# A nanobody against phosphomannomutase

The target is phosphomannomutase from Campylobacterota: MKSFKIKDRIFKLSDIKRFYTAVVIKSGYGDEVTEISFKWFDSEGKGRVEPIGFGIFIITKDEHKYQFLFNTREELDEQMGLIHLEINHP

The starting nanobody, numbered sequentially along its chain, is: QVQLVESGGGLVQAGDSLRLSCAASGRTFSYYSMGWFRQALGKEREFVAVILWLLGSTYYTDSVKGRFTISRDNAKNTVYLQMNSLKPEDTAVYYCARLEDAYTESPNFEEFVDYWGQGTQVTVSS

In silico complex, binder last:
């Protein structure tokens, strides 16, 4: 079964329920943070919110949620490209 | 900021083949899943096919399995729907869609659509 690695964690594709990207911003309540879509960030959030990071999110079938934050969209895109190559280059 | 432009629709006869294309423009990231939906006159829009980014896994509504094939060309940022053995029941406006997820096992794909194309008409005469 195919797997891939993000940082120090390995994921088997058969274990993944959901895999998505999102922007993390401060919610406005102290140090609390929240996820927003890239669509929202690029449209309604443009110039109004400051991103804390750009994230890869994986929910496994046992309902554990994993988060990997990147400082820039370019770093996020590079990681997605590496995952694509790893999975599609047996 | 993202635009999805469908092409390739038209009028064909039952049994014919037709290939739809959907070109994504703007700031589209290649790690989005893509899909096709359709809406016949007087009916609600329905799921047709999806191709997930992560593995290129494909899913089809039952009425098109074995006849339709979804595919993508990441270098051209384009998704295709090859439609073979067309039937009058396939007559509809076909919409390209981008899904926000790179991968999902949720069967309700329309719930995750963030951008829709303008649609292209496919008419299959008997």
């Amino acid at each position: 079964m195919k797997s891939f690695k993000i940082k120090d964690r390995i994921f088997k594709l058969s274990d993944i329920k959901r895999f998505y990207t999102a922007v993390v911003i401060k919610s406005g309540y102290g140090d609390e943070v929240t996820e927003i879509s890239f669509k929202w960030f690029d449209s309604e959030g443009k110039g109004r919110v400051e991103p804390i990071g750009f994230g890869i999110f994986i929910i496994t079938k046992d309902e554990h949620k994993y988060q990997f934050l990147f400082n820039t969209r370019e770093e996020l895109d590079e990681q997605m490209g590496l995952i694509h190559l790893e999975i599609n280059h047996p | 900021q993202v635009q999805l432009v469908e092409s390739g629709g038209g009028l064909v006869q039952a049994g014919d083949s037709l290939r739809l294309s959907c070109a994504a423009s703007g700031r589209t990231f290649s790690y989005y899943s893509m899909g096709w939906f359709r809406q016949a006159l007087g009916k609600e829009r329905e799921f047709v096919a999806v191709i997930l980014w992560l593995l290129g896994s494909t899913y089809y509504t039952d009425s098109v399995k074995g006849r339709f094939t979804i595919s993508r060309d990441n270098a051209k940022n384009t998704v295709y729907l090859q439609m073979n053995s067309l039937k009058p029941e396939d007559t509809a406006v076909y919409y390209c869609a981008r899904l926000e997820d790179a991968y999902t096992e949720s069967p309700n794909f329309e719930e995750f659509v963030d951008y829709w194309g303008q649609g292209t008409q496919v008419t299959v005469s008997s």

All structures and changes in binding described here are computed predictions, not measurements.

## CDR3 along the target's strand, and CDR1

The first mutant carries Y103R, and of the two, the starting design is by far the better predicted binder. In CDR3, Y103 lies against target I16 and K17 while its backbone hydrogen-bonds to that of target F19. The arginine mutant has no reliably modelled binding position, so we can only suspect that a flexible, charged chain is a poor substitute for the ring. The start remains the working design.

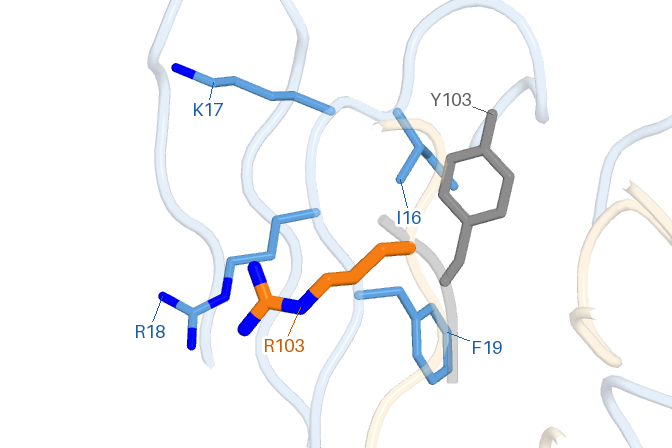
Y103R is shown with the old side chain in gray, the new one in orange, and target I16, K17, R18 and F19 in blue. Only one of the repeated predictions is pictured each time, with dashes for its possible hydrogen bonds; the text goes by what most predictions agree on, which may be fewer bonds.

The bottom line on F29A is improved predicted binding. F29, in CDR1, has no consistent contact with the target. The alanine just grazes target D77, and nearby binder R27 gains a salt bridge to target D42. Removing the bulky ring may let the loop settle differently. F29A joins the working design.

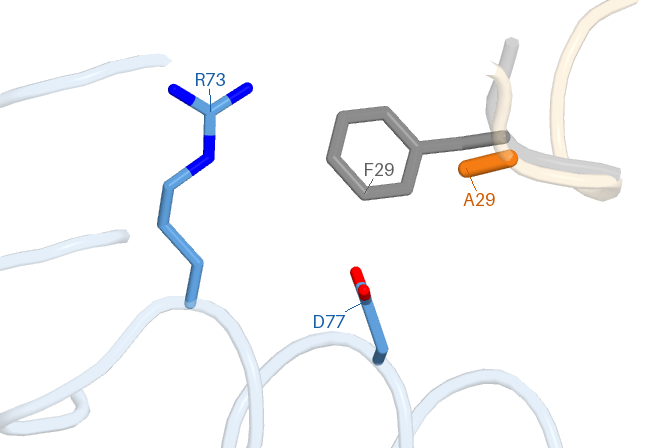
F29A is shown with target R73 and D77.

Y103D seems to diminish predicted affinity sharply. Again the ring that rests on target I16 and K17 is gone, and again the binder cannot be placed with confidence. Since both charges fare badly, losing the tyrosine is a likelier cause than the sign of the charge.

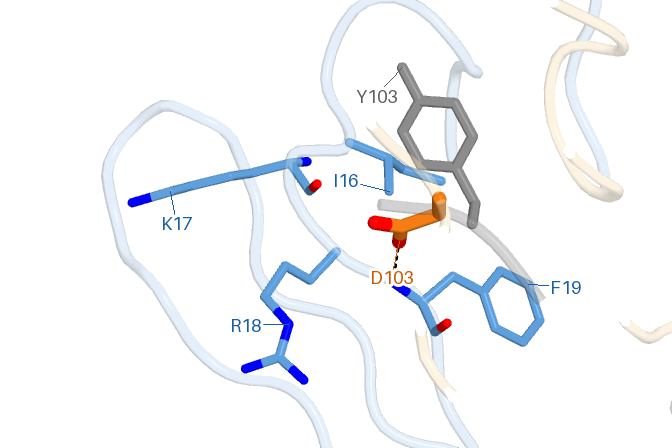
Y103D is shown with target I16, K17, R18 and F19.

Given E105D, the binder is expected to bind the target better. This CDR3 residue keeps its backbone hydrogen bond to target K17, but trades a salt bridge with target K61 for packing against K17. Binder D101 also stops packing against target R18. The acid, shorter by one methylene, may fit more snugly beside the strand, enough to outweigh these losses. E105D is carried forward.

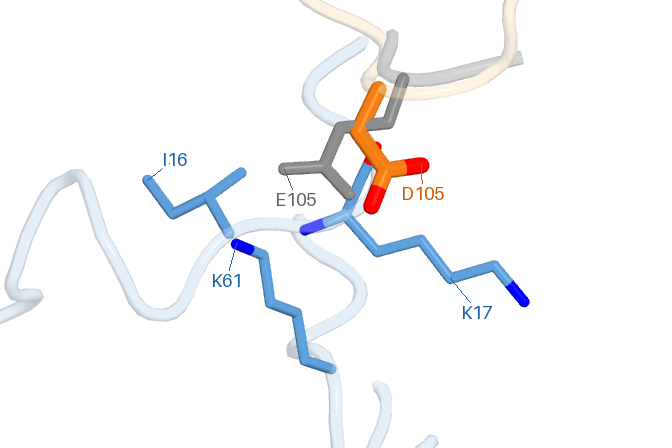
E105D is shown with target I16, K17 and K61.

## The far end of CDR3 and the start of CDR1

If you make F109P, predicted binding goes down steeply. Neither residue at this CDR3 position keeps a steady hold on the target, yet binder Y103 loses its packing against target K17. Direct contacts explain little here. Proline restricts the backbone and may distort the loop, or the phenylalanine may support it from within.

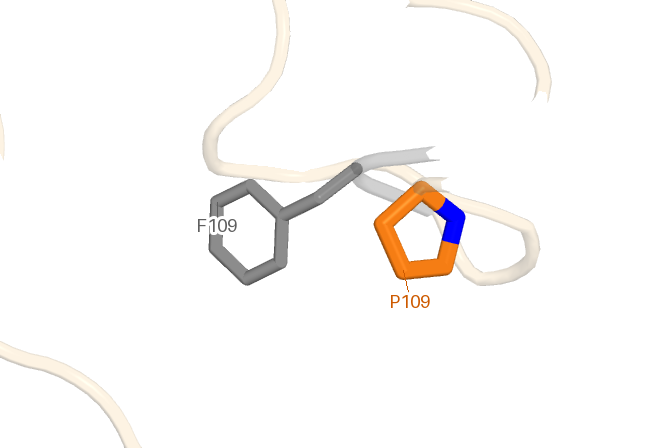
F109P is shown with the old binder laid onto the new pose and no target residue near enough to draw.

My read on Y115T is a probable loss in predicted affinity. Y115, at the end of CDR3, rests against target K39, which the short threonine hardly reaches. Binder D101 also loses its packing with target Y20. A ring offers a broad surface to lysine's hydrocarbon chain, and threonine may be too small or awkwardly branched to replace it.

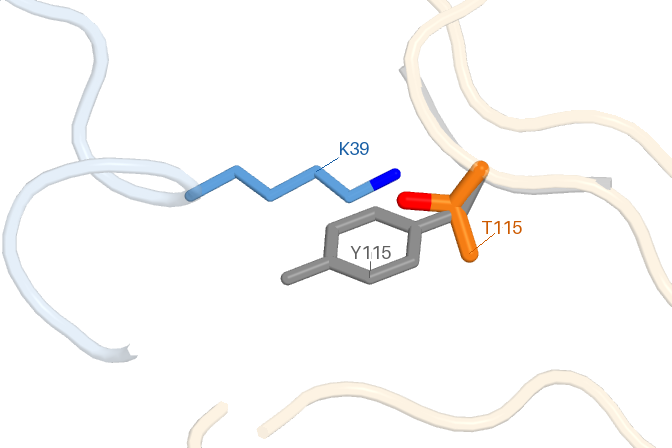
Y115T is shown with target K39.

Between the working design and the R27K mutant, neither is the better predicted binder. In the current model, R27 of CDR1 sits near target R73, a like charge. Lysine stays positive but makes no lasting target contact, and binder W53 loses its packing on target F19. Neither change appears to matter much, and R27 stays.

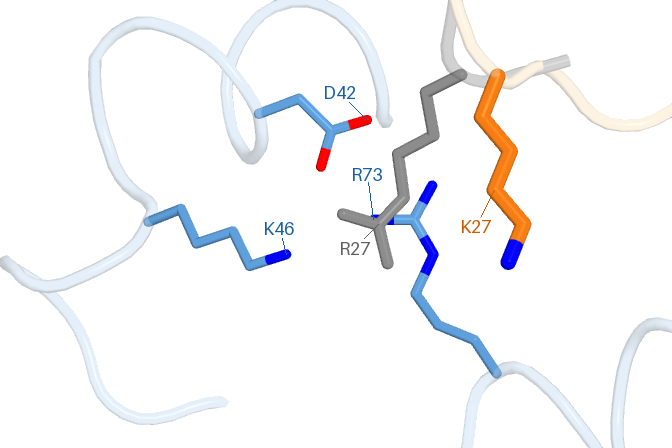
R27K is shown with target D42, K46 and R73.

## Around target R18 and R73

For D101P, the bottom line is much poorer predicted binding. D101, in CDR3, forms a salt bridge with target R18 and lies against target Y20, whereas proline meets target M80 instead. Binder A102 loses its backbone hydrogen bond to target F19, and binder Y31 and L54 lose their packing on target T21 and F19, respectively.

New contacts do appear: binder R27 pairs with target D77, and binder W53 gains packing with target I83 and a backbone hydrogen bond to target H84. The interface seems to shift, with gains that cannot repay what is lost along the strand.

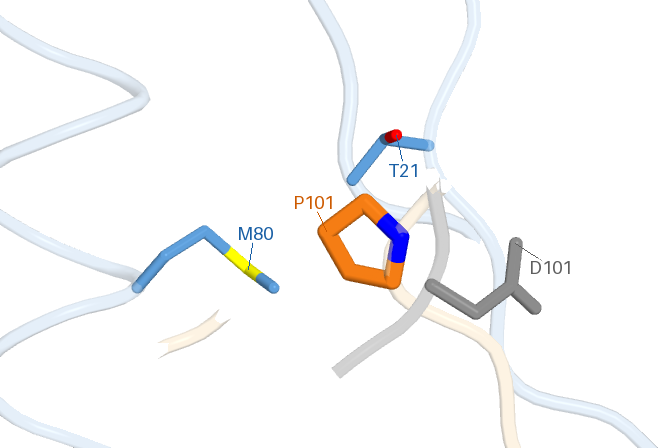
D101P is shown with target T21 and M80, the old binder laid onto the new pose.

D101S also seems to diminish modelled affinity greatly. Serine loses the salt bridge to target R18 and only brushes target F19 and Y20, while binder Y31 again comes away from target T21. Serine lacks proline's backbone constraint, so the two mutants together suggest that the acid itself matters.

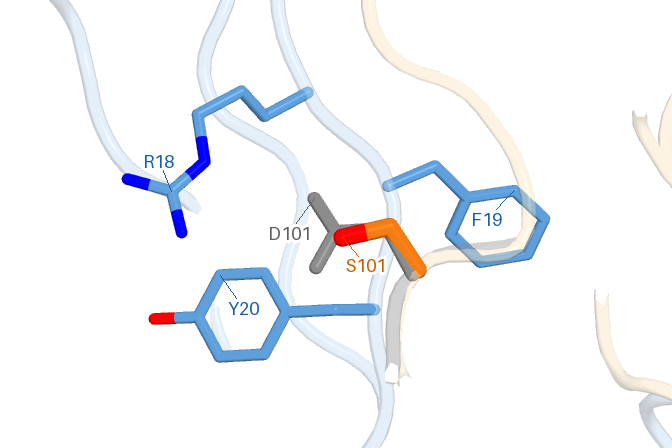
D101S is shown with target R18, F19 and Y20.

With R27T, the binder is predicted to bind no differently. Threonine removes the positive charge near target R73 and makes no stable contact of its own. Arginine, lysine and threonine all perform alike, so any repulsion here is probably minor. The working design keeps R27.

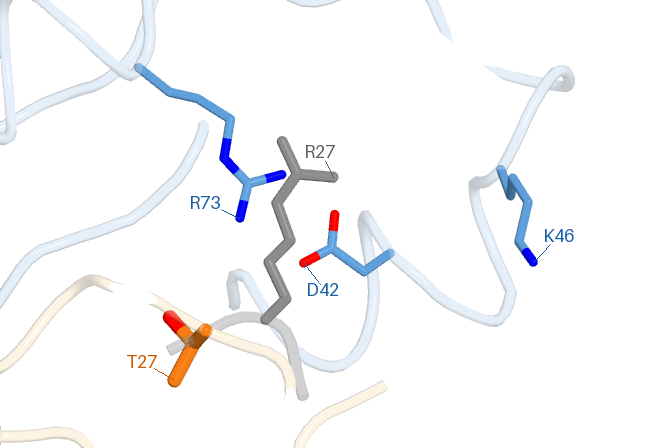
R27T is shown with target D42, K46 and R73.

## CDR2 and CDR3 around target L13 and F19

Make L54A, and predicted binding falls a long way. L54, in CDR2, nestles against target L13, F19 and I87, a hydrophobic patch where helix and strand residues meet. Alanine only skims I87, probably leaving that patch poorly covered. Elsewhere, binder Y103 gains packing with target F19, and binder D101 loses it with target Y20.

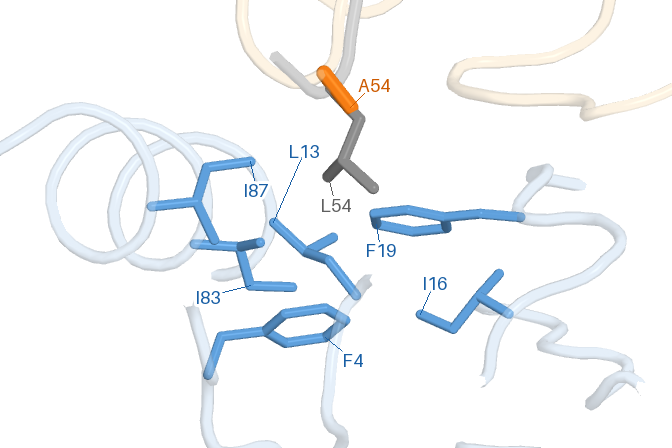
L54A is shown with target F4, L13, I16, F19, I83 and I87.

I read A102V as a probable large loss in computed affinity. A102, in CDR3, both touches target F19 and hydrogen-bonds to it, backbone to backbone. Valine keeps the touch but loses the bond, and binder Y31, D101 and Y103 lose packing with target T21, Y20 and K17, respectively. Its extra methyl groups plausibly wedge apart backbones that need to lie close.

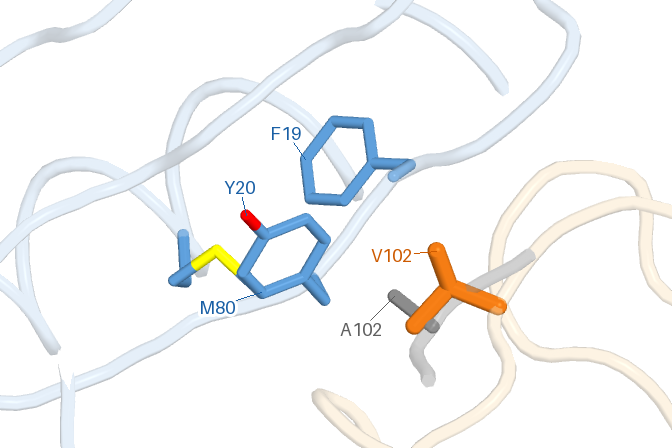
A102V is shown with target F19, Y20 and M80.

Of the working design and the L54Y mutant, the working design is predicted to bind far better. Tyrosine still reaches target L13 and I87 but not F19, and binder D101 and D105 lose packing with target Y20 and K17. With both a smaller and a larger residue disfavored, the patch appears to select for leucine's size and shape.

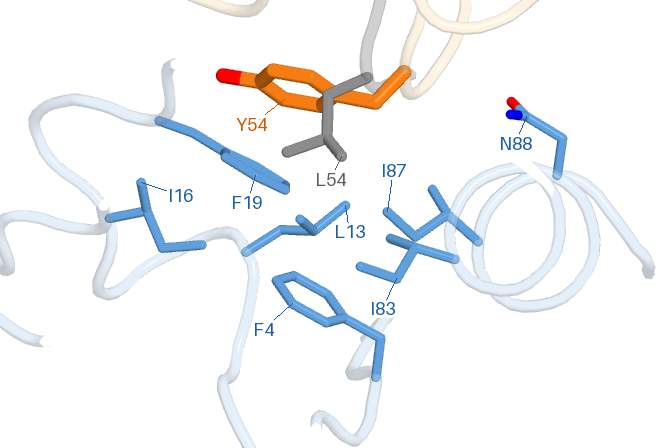
L54Y is shown with target residues including L13, F19, I87 and N88.

The verdict on Y103N is much poorer predicted binding. Asparagine preserves the backbone hydrogen bond to target F19 but gives up the packing on target I16 and K17, and binder L55 loses contact with target K2 and I87. The backbone bond alone seems insufficient. All three replacements of Y103 point to a need for the ring's packing surface.

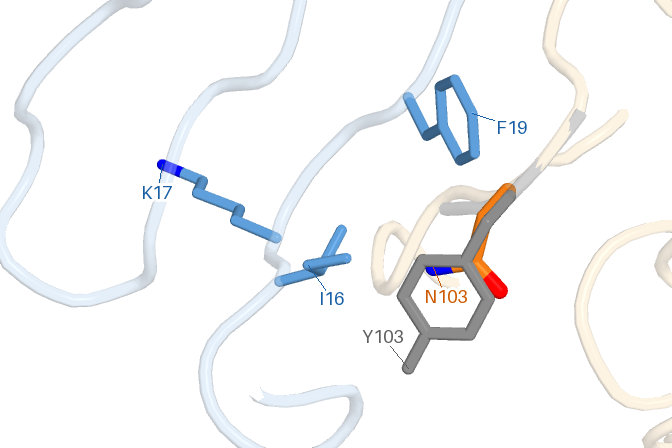
Y103N is shown with target I16, K17 and F19.

If the binder is given L55D, it is expected to bind better. L55, in CDR2, touches target K2, L13 and I87, while aspartate keeps only L13. Its neighbors W53 and L54, however, gain backbone hydrogen bonds to target H84 and N88, respectively. Binder Y103 exchanges packing on target K17 for L13, and binder W53 and D101 lose packing on target F19 and Y20.

The smaller, polar residue may let CDR2 seat better against the helix, a reminder to look beyond the edited side chain. L55D enters the working design.

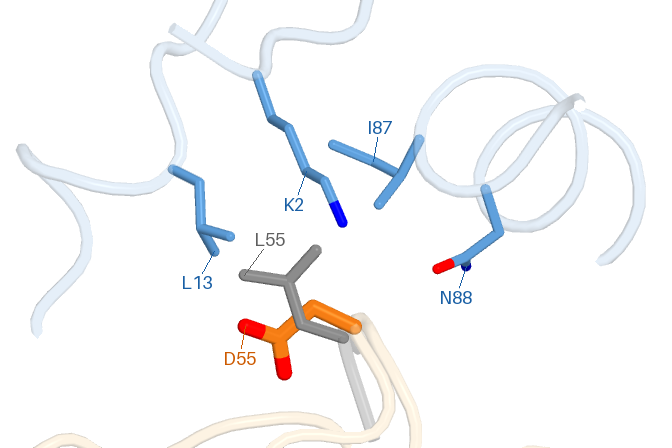
L55D is shown with target K2, L13, I87 and N88.

## Around target D77, R18 and K39

If you make Y31R, predicted binding stays put. Y31, in CDR1, lies against target T21, D77 and M80 and hydrogen-bonds to D77. Arginine forms a salt bridge with D77, hydrogen-bonds to T21 and contacts target T21, F38 and M80. Both side chains combine a nonpolar surface with a polar tip, which may make them interchangeable here. Y31 is retained.

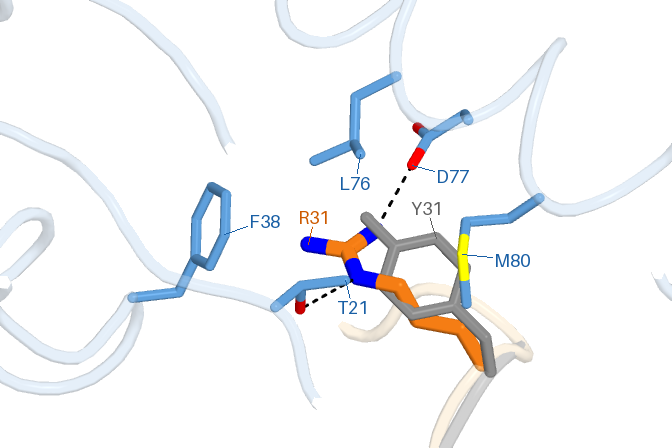
Y31R is shown with target T21, F38, L76, D77 and M80.

My read on F112E is probably no real difference in predicted binding. F112, in CDR3, leans on target R18. Glutamate makes no steady contact despite its complementary charge, and binder E100 loses its salt bridge to R18. These contacts appear dispensable, but with nothing gained, F112 stays.

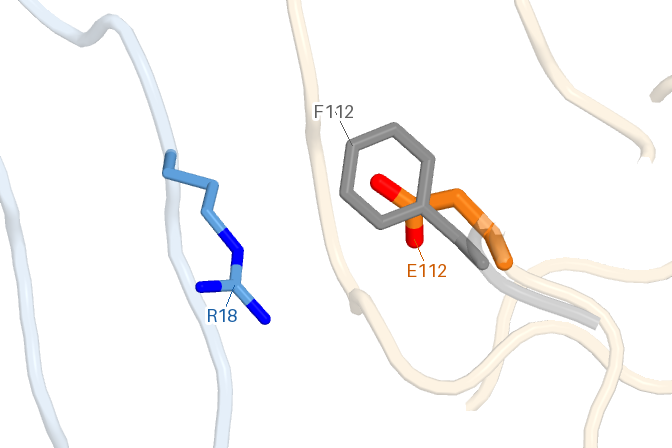
F112E is shown with target R18.

Y115Q seems to leave predicted affinity intact. Glutamine makes only glancing contact with target K39, where tyrosine rests fully, and binder W53 loses its backbone hydrogen bond to target H84. Threonine gives up the same K39 packing and fares worse, so that contact cannot explain the difference. Side-chain shape or the intervening L55D edit might. Y115 is kept.

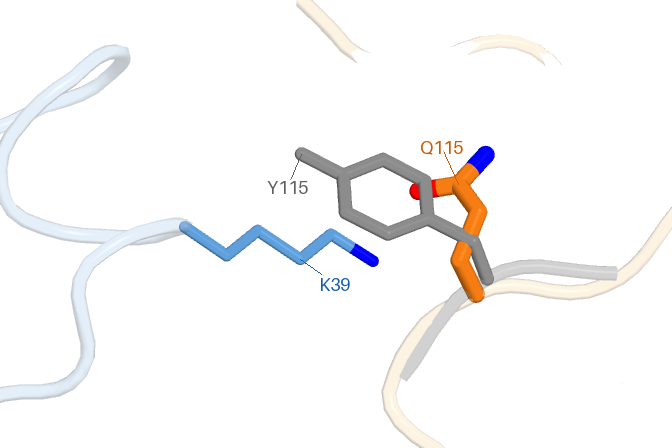
Y115Q is shown with target K39.

Of the working design and the A29K mutant, neither comes out ahead in predicted binding. Alanine scarcely reaches target D77, while lysine lies against it and forms a salt bridge. Binder W53 again loses its backbone hydrogen bond to target H84. That loss, or the cost of stripping water from the charges, may cancel the gain. A29 remains.

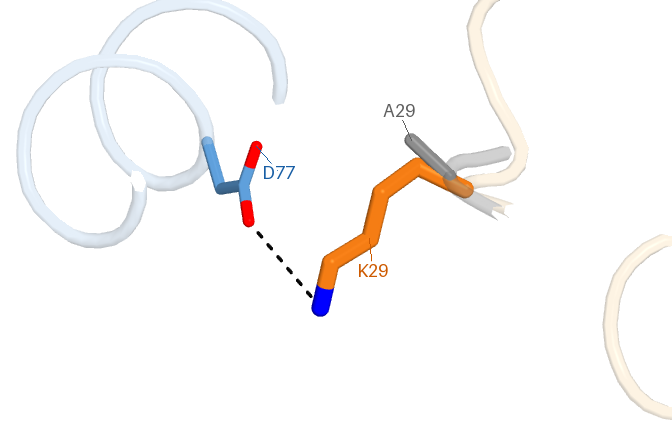
A29K is shown with target D77.

## The interface as a whole

The best design overall carries F29A/L55D/E105D. It has a confidently modelled interface and is predicted to bind far better than the start.

Its sequence is: QVQLVESGGGLVQAGDSLRLSCAASGRTASYYSMGWFRQALGKEREFVAVILWLDGSTYYTDSVKGRFTISRDNAKNTVYLQMNSLKPEDTAVYYCARLEDAYTDSPNFEEFVDYWGQGTQVTVSS

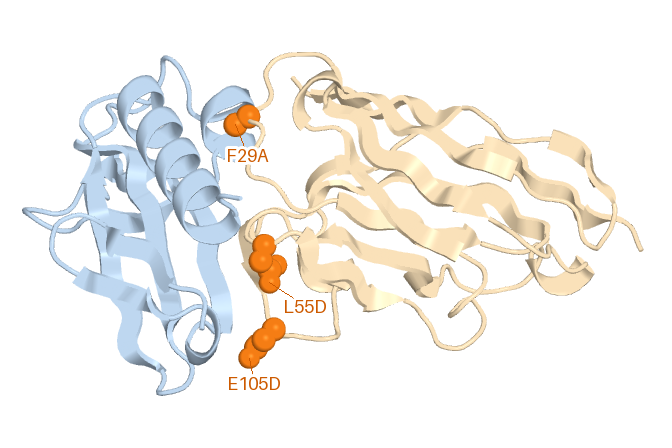
The final complex is shown with the target in pale blue, the binder in pale orange, and the side chains changed by F29A/L55D/E105D as orange spheres.

Above all, the predictions favor a CDR3 that lies close along target K17 to F19. They prefer an acid at binder position 101 to pair with target R18, a small alanine at 102 beside target F19, and tyrosine at 103 to cover target L13 and I16. At 105, aspartate does better than glutamate.

In CDR2, they favor leucine at 54 for the patch formed by target L13, F19 and I87, and aspartate over leucine at 55. Binder W53 rests on target M80 and H84, though no mutant tests it. In CDR1, either tyrosine or arginine at 31 can span target T21, D77 and M80, and alanine or lysine is preferable to phenylalanine at 29. Binder positions 27 and 112 tolerate the replacements tried, and 115 accepts glutamine.

The predictions argue against proline at binder position 101 or 109, serine at 101, added bulk at 102, polar or charged substitutes for the ring at 103, resizing L54, and threonine at 115. They also give no reason to add salt bridges for their own sake: new ones to target D77 bring no predicted gain, whereas disturbing the close fit around target F19 can be very costly.